A helical minibinder against a bacterial N-acetyltransferase domain

A proline in a loop was the most distinctive residue of this site on a bacterial N-acetyltransferase domain-containing protein. Beside it, helices presented valine, leucine and phenylalanine among several glutamates. The structures and binding effects described here were computed and would need confirming by experiment.

Target sequence: MELKYRSADVEDLESLVALLSNDPLGSKREDVSVPLNNAYLEAFEAIVRDPNNELLVVEQENCLVGMLQITFIPYLTHIGSWRCLIEGVRIHSDYRGQGFGEQMFAHAIERAKNRGCKVVQLTSDKQRPDAIRFYEKLGFKATHEGLKLAL

Starting binder, 75 residues: NEEEEEKKRKFLSTIRRYMRAYKKLKKENGGDKEATEELIKQIMKDLKTYYRLYFGKDLTEEEVEELKELFRKLQ

Modelled complex:
């Protein structure tokens, strides 16, 4: 069965936060409280109001398979180029190892093409081993360094 | 009209979920008045966001006060 992609509704948030938390790194960062931490609701409202920010729910036969978030970013550089940033990719544990990661990234790349983006970019957490080969198979090249400053 | 009724049902369902969470959390804080008022403030912050997401507009001040009183009357 083919994967279906839809924009998240507010009712999805608890399931999506659970997906983010069902991960060695995420379980130490995310808050699975019920009711949801207000920060998730505020972020979600901002996402909904931004036509360049899409939080996607991935389903198979109405079952949650995964999630991803894509952002379309306009830049003045490179003659007004647009770029697509992929973040928050998660696959539900019941669906891992079935090639769905490749399908989800292919979907994100196709959405970026349809929006006229010239570049699709992401950052890979150094604590997630072997990711580089996966992204290289999809056509990504590691041409830059990622630098973060905690505030 | 059917879309508006669905939005109302979703918001009412959200309120009920928050009422259940409120009762549980109030027991956990032992019914402390200051902690309970802070809990109501947090719930109202969330309900205002849900309302905007469902209806595209803000709750009125009168509606906010009515909801706060609804929670204050819960045991």
């Amino acid at each position: 069965m083919e994967l279906k992609y839809r924009s998240a509704d507010v009712e999805d948030l608890e399931s999506l936060v659970a997906l983010l938390s069902n991960d060695p790194l995420g379980s130490k960062r995310e808050d699975v409280s019920v009711p949801l931490n207000n920060a998730y609701l505020e972020a979600f409202e901002a996402i909904v109001r931004d036509p360049n920010n899409e939080l996607l729910v991935v389903e198979q036969e109405n079952c949650l398979v995964g999630m991803l978030q894509i952002t379309f970013i306009p830049y003045l550089t490179h003659i007004g180029s647009w770029r697509c940033l992929i973040e928050g990719v998660r696959i539900h544990s019941d669906y891992r190892g079935q090639g769905f990661g490749e399908q989800m990234f292919a979907h994100a790349i196709e959405r970026a093409k349809n929006r006229g983006c010239k570049v699709v970019q992401l950052t890979s957490d150094k604590q997630r081993p072997d990711a580089i080969r996966f992204y290289e198979k999809l056509g990504f090249k590691a041409t830059h360094e990622g630098l973060k400053l905690a505030l | 009209n059917e879309e508006e009724e669905e939005k109302k049902r979703k918001f009412l369902s959200t309120i009920r979920r928050y009422m259940r969470a409120y009762k549980k959390l109030k027991k956990e804080n032992g019914g402390d008045k200051e902690a309970t008022e802070e809990l109501i403030k947090q719930i109202m912050k969330d309900l205002k966001t849900y309302y905007r997401l469902y209806f595209g507009k803000d709750l009125t001040e009168e509606e906010v006060e009515e909801l706060k009183e609804l929670f204050r009357k819960l045991q």

The binder's first helix reached target Pro35, while its second lay along the target's helices. Each candidate carried mutations in the binder and was compared with the baseline, the best design up to that point.

The first candidate was Leu53→Phe. The leucine had nestled against target Val10, Phe44, Glu45 and Val48. The mutation left the binder much weaker in prediction, with no reliable binding arrangement. The ring was probably too bulky for that space.

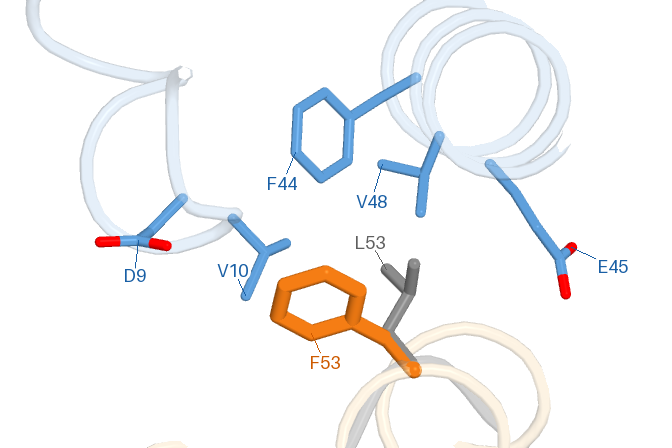
Leu53→Phe laid onto the earlier pose near target Val10, Phe44, Glu45 and Val48, with the old side chain gray, the new one orange and target residues blue. Each close-up shows one of several predicted models, with close polar atoms joined by dashes; the text counts only contacts that most of the models share.

Tyr54→Phe removed the hydroxyl from a residue that touched target Val10 and Glu11 and hydrogen-bonded to the latter. If tested, it would be expected to come out behind the baseline. Phenylalanine kept only the Val10 contact, suggesting that the hydroxyl's bond to the carboxylate mattered.

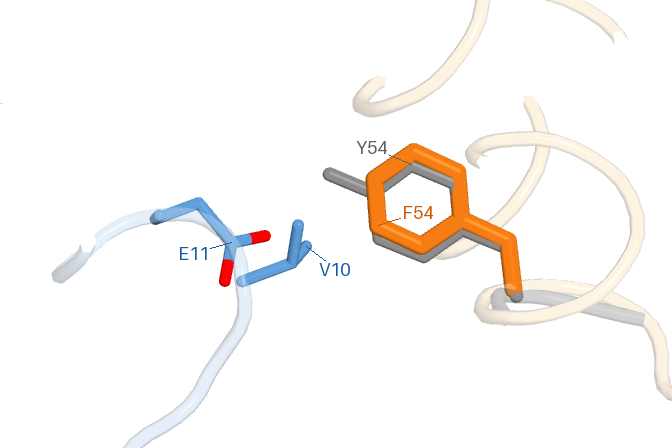
Tyr54→Phe beside target Val10 and Glu11.

Arg52→Met replaced the salt-bridge partner of target Glu45. Predicted binding was greatly diminished, and the binder found no convincing placement. Methionine is long but uncharged, so it presumably left the glutamate without a suitable partner.

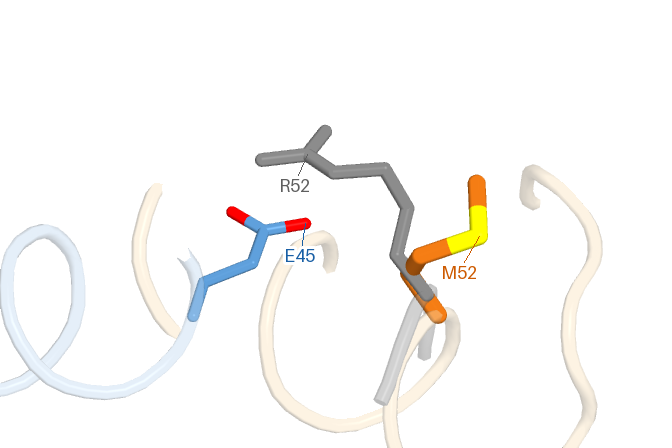
Arg52→Met beside target Glu45.

Next came Asp46→Trp, where the aspartate had hydrogen-bonded to target Asn38 and rested on Leu41. This seemed to hurt modelled binding badly. No dependable complex emerged, probably because the large indole crowded a spot suited to a small polar group.

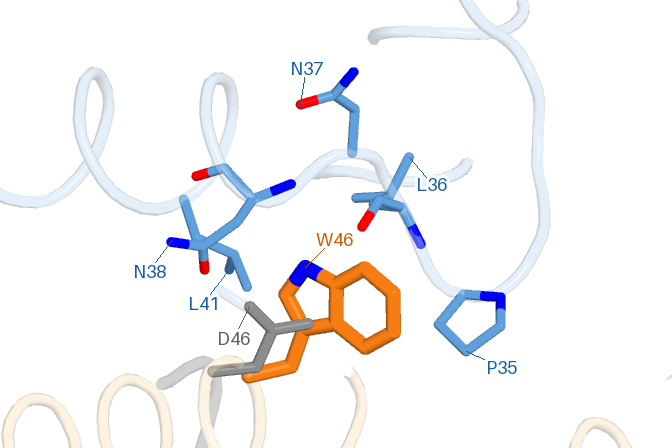
Asp46→Trp near target Pro35, Leu36, Asn38 and Leu41.

Arg17→His and Lys45→Leu were made together. The arginine had grazed target Glu14, while the lysine had touched target Asn38 and paired with Glu42. The variant's predicted binding was severely impaired, and its placement was uncertain. Losing two positive charges opposite an acidic surface may have been costly, but the effects could not be separated.

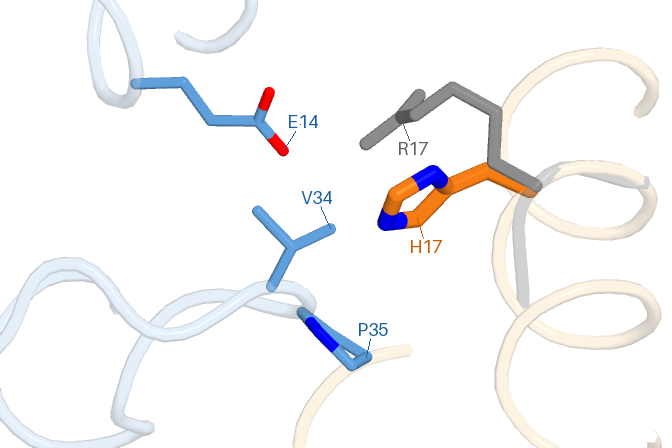
Arg17→His laid onto the earlier pose near target Glu14, Val34 and Pro35.

Thr49→Ile changed a residue lying against target Leu41 and Glu45. This binder was predicted to bind more strongly and became the baseline. Isoleucine kept both contacts and also reached target Glu42, although binder Lys45 lost its salt bridge there. The larger hydrocarbon side chain probably covered the leucine and the glutamates' nonpolar stems better.

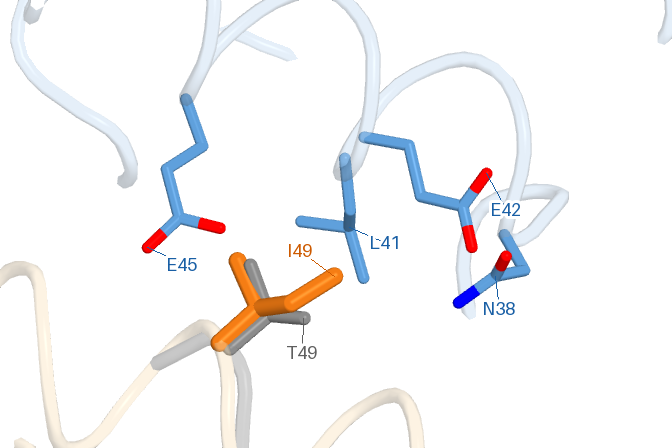
Thr49→Ile among target Asn38, Leu41, Glu42 and Glu45.

Arg17→Ser shortened a residue that, in this baseline, formed a salt bridge with target Glu14. It left an about equally good binder in prediction and was not kept. Serine made no lasting target contact, so the bridge apparently contributed little.

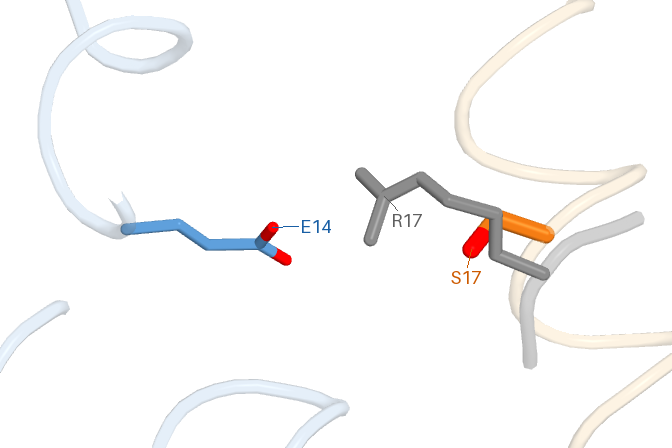
Arg17→Ser beside target Glu14.

Arg52→Gln and Leu53→Trp together altered the partner of target Glu45 and the leucine against target Val10, Phe44, Glu45 and Val48. In a test, this candidate would be expected to fall far behind the baseline. The binder sat differently, with glutamine making no stable contact and tryptophan lying on target Arg49 and Pro51. Lost charge, added bulk or both could have displaced it.

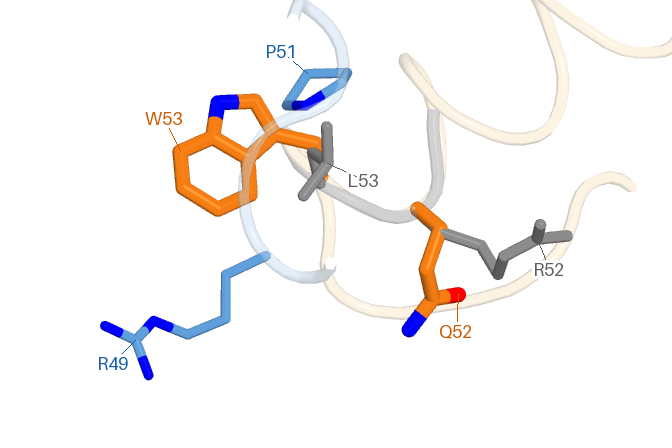
Leu53→Trp and Arg52→Gln near target Arg49 and Pro51, with the old binder laid onto the new pose.

Lys45→Arg was examined next, at a lysine that now only brushed target Asn38 and Glu42. Computed binding was essentially unaffected, and lysine stayed. Arginine leaned on Asn38, but one long, positive side chain seemed as serviceable as the other.

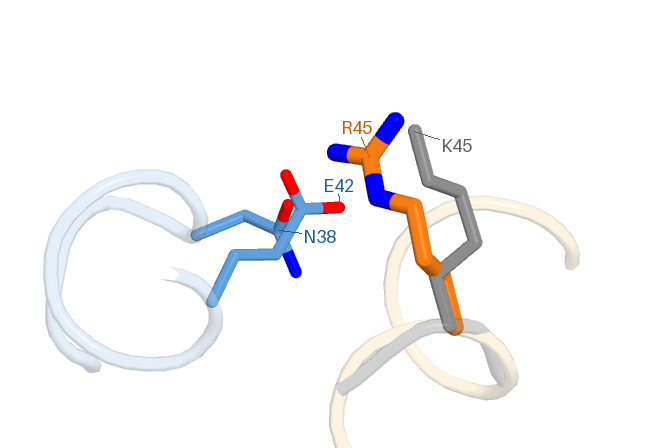
Lys45→Arg beside target Asn38 and Glu42.

Thr14→Val and Ala21→Ser came as a pair. The threonine had no persistent target contact, and the alanine touched target Pro35. The pair seemed to help predicted binding, and both entered the baseline. Valine remained clear of the target and serine still touched Pro35, so the contacts neither explained the gain nor credited either mutation.

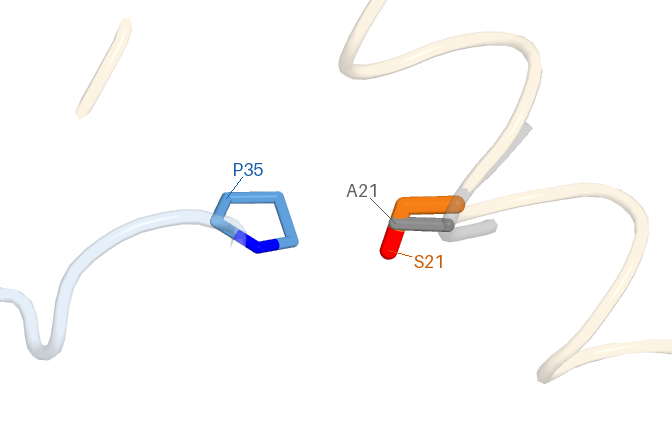
Ala21→Ser beside target Pro35.

Ile49→Val trimmed a carbon from the side chain covering target Leu41, Glu42 and Glu45. Modelled binding was impaired. Valine lost Glu42, though binder Lys45 and Arg52 gained packing against target Asn38 and Glu45, respectively. Isoleucine's reach appeared to matter, beyond simply being nonpolar.

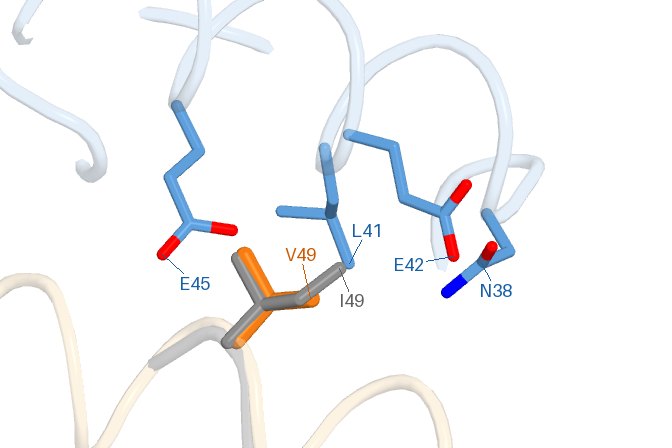
Ile49→Val among target Asn38, Leu41, Glu42 and Glu45.

Arg52→Lys exchanged positive residues where the arginine paired with target Glu45 and lay near the like-charged target Arg49. This binder was predicted to bind far more weakly than the baseline and had no trustworthy pose. Charge alone was evidently insufficient, and arginine's longer reach and broad guanidinium group may have been needed.

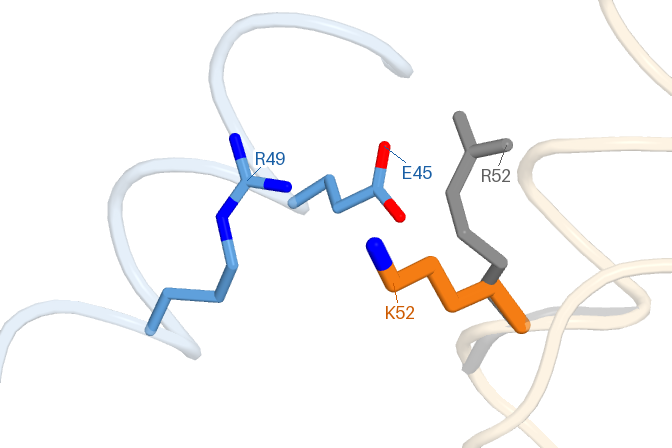
Arg52→Lys laid onto the earlier pose near target Glu45 and Arg49.

Lys45→Arg was tried on the current baseline, whose lysine still just skimmed target Asn38 and Glu42. It left predicted strength about the same and was set aside. Arginine again settled against Asn38, apparently too modest a contact to matter.

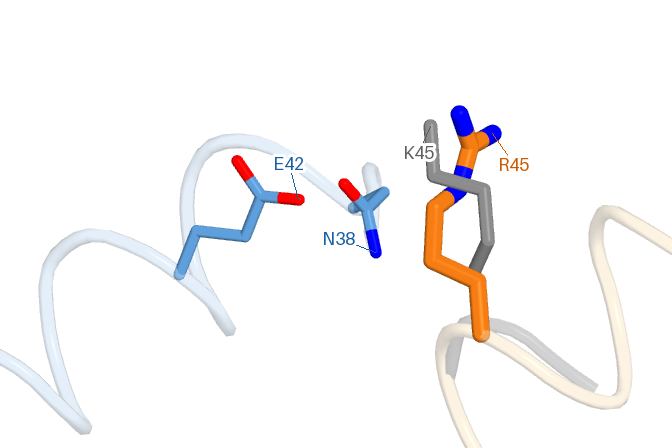
Lys45→Arg near target Asn38 and Glu42.

Ile49→Thr restored the original residue in place of the isoleucine spanning target Leu41, Glu42 and Glu45. If tested, it would be expected to trail the baseline. Threonine lost Glu42, while binder Lys45 regained its bridge to that glutamate and its packing on target Asn38. Isoleucine's coverage thus seemed worth more than the bridge.

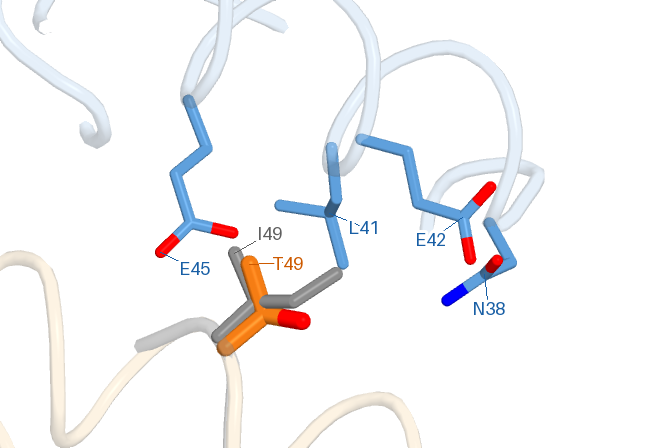
Ile49→Thr among target Asn38, Leu41, Glu42 and Glu45.

Tyr18→Phe and Ser21→Ala each removed a hydroxyl from a residue touching target Pro35. Computed binding was sharply diminished. Both replacements still touched the proline, and binder Lys45 even gained packing on target Asn38 and a bridge to Glu42. The contacts did not account for the drop, and neither mutation could be blamed alone.

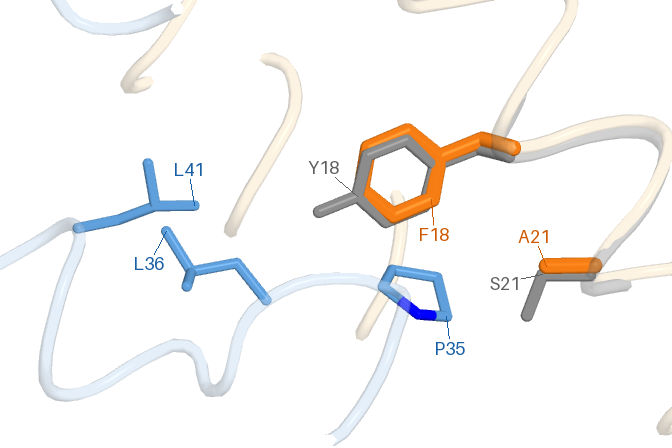
Tyr18→Phe and Ser21→Ala near target Pro35, Leu36 and Leu41.

Arg52→Tyr put an aromatic ring in place of the arginine bridging to target Glu45 near Arg49. It seemed to hurt predicted binding greatly. Tyrosine lay on target Arg49, and binder Lys45 and Asp58 formed bridges to target Glu42 and Arg49, respectively. Meanwhile binder Arg17 lost target Glu14, and binder Tyr18 and Ser21 lost target Pro35. The arginine had probably helped hold the whole binder in register.

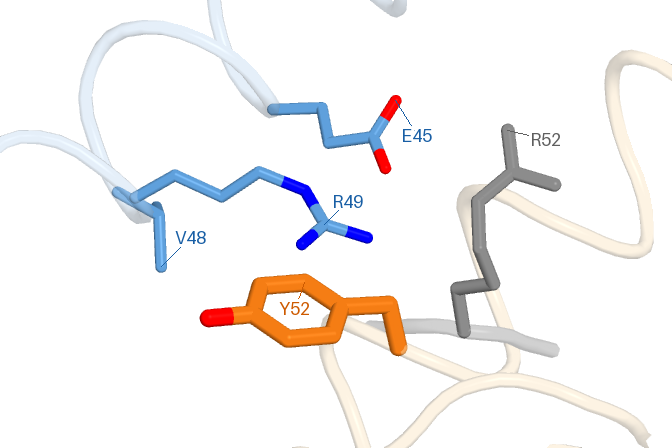
Arg52→Tyr near target Glu45, Val48 and Arg49.

Asp46→Asn neutralized the residue that hydrogen-bonded to target Asn38 and touched Leu41. Predicted binding was improved, and this variant became the baseline. Asparagine kept both contacts, packed against Asn38 and added a hydrogen bond to the backbone of target Leu36. Binder Leu39 and Lys45 gained packing on target Pro35 and Asn38, respectively, while binder Leu53 lost target Val48. An amide can donate hydrogen bonds where a carboxylate cannot, which probably helped, as may shedding negative charge near an acidic surface.

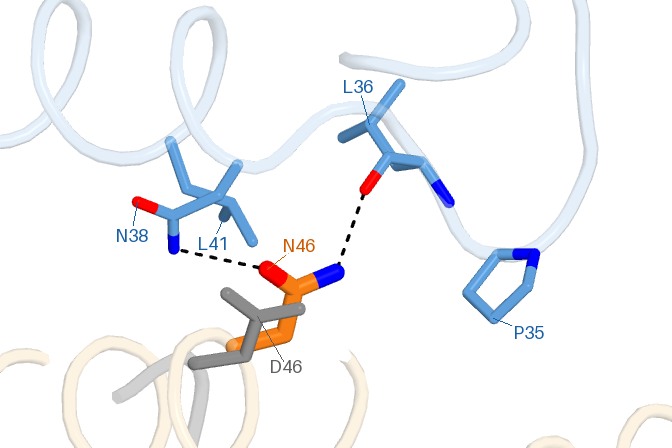
Asp46→Asn among target Pro35, Leu36, Asn38 and Leu41.

Lys45→Arg was evaluated with the lysine now touching target Asn38 and linked to it by a backbone hydrogen bond. This binder was predicted to bind about as strongly as the baseline, which was retained. Arginine kept the packing without that bond, again suggesting that either residue would serve.

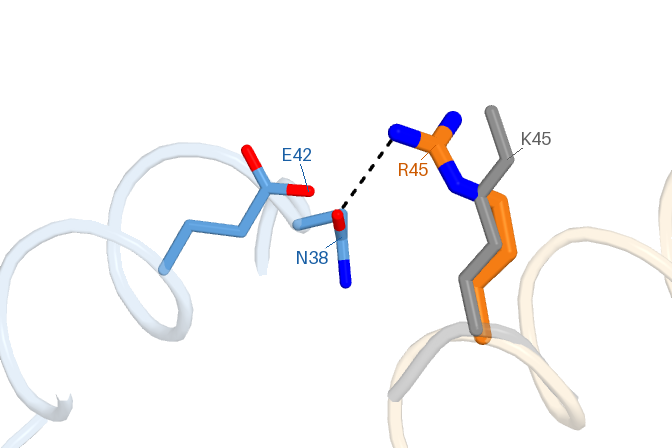
Lys45→Arg next to target Asn38 and Glu42.

Ser13→Ala changed a residue with no sustained target contact. It left a binder of similar predicted strength and was not adopted. Alanine made no lasting contact either, as expected of a position outside the interface.

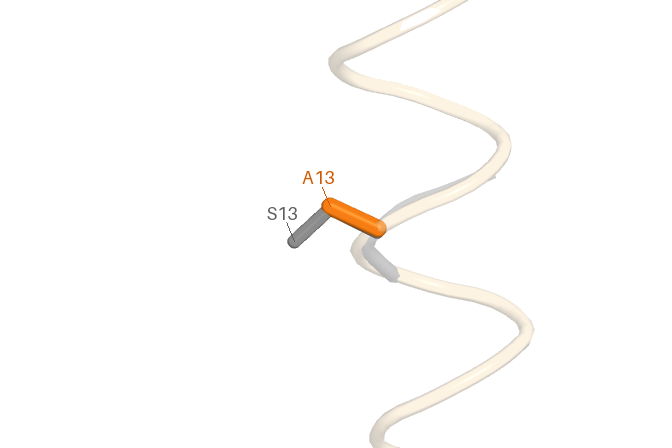
Ser13→Ala, with no target residue close enough to be drawn.

The best design overall carried Thr14→Val, Ala21→Ser, Asp46→Asn and Thr49→Ile. It was predicted to bind far better than the starting design, through a confidently modelled interface.

Final sequence: NEEEEEKKRKFLSVIRRYMRSYKKLKKENGGDKEATEELIKQIMKNLKIYYRLYFGKDLTEEEVEELKELFRKLQ

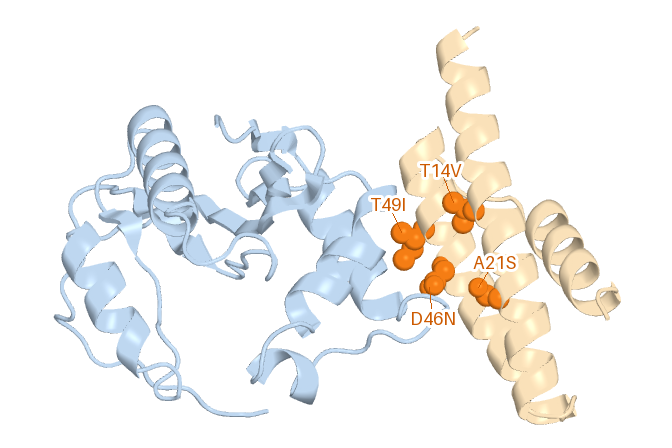
The whole final complex, with the target pale blue, the binder pale orange and side chains that differ from the start shown as orange spheres.

For this target, the predictions favored a second helix that combined closely fitted nonpolar side chains with specific polar partners. They favored binder Asn46 for hydrogen bonds to target Asn38 and the Leu36 backbone, and binder Ile49 to cover target Leu41, Glu42 and Glu45. Binder Arg52 was preferred opposite target Glu45, binder Leu53 against target Val10 and Phe44, and binder Tyr54 for its hydrogen bond to target Glu11. Binder Tyr50, on target Val10 and Leu41, was never varied.

Target Pro35 was finally covered by binder Tyr18, Leu25 and Leu39. The predictions supported keeping binder Tyr18, Val14 and Ser21, though these were only assessed in pairs. There was more freedom at binder positions 13 and 17, and position 45 accepted lysine or arginine. The changes to avoid, by prediction, were large rings at binder positions 46 and 53, a shorter side chain at 49, loss of the hydroxyl at 54, and every replacement tried for Arg52, even lysine.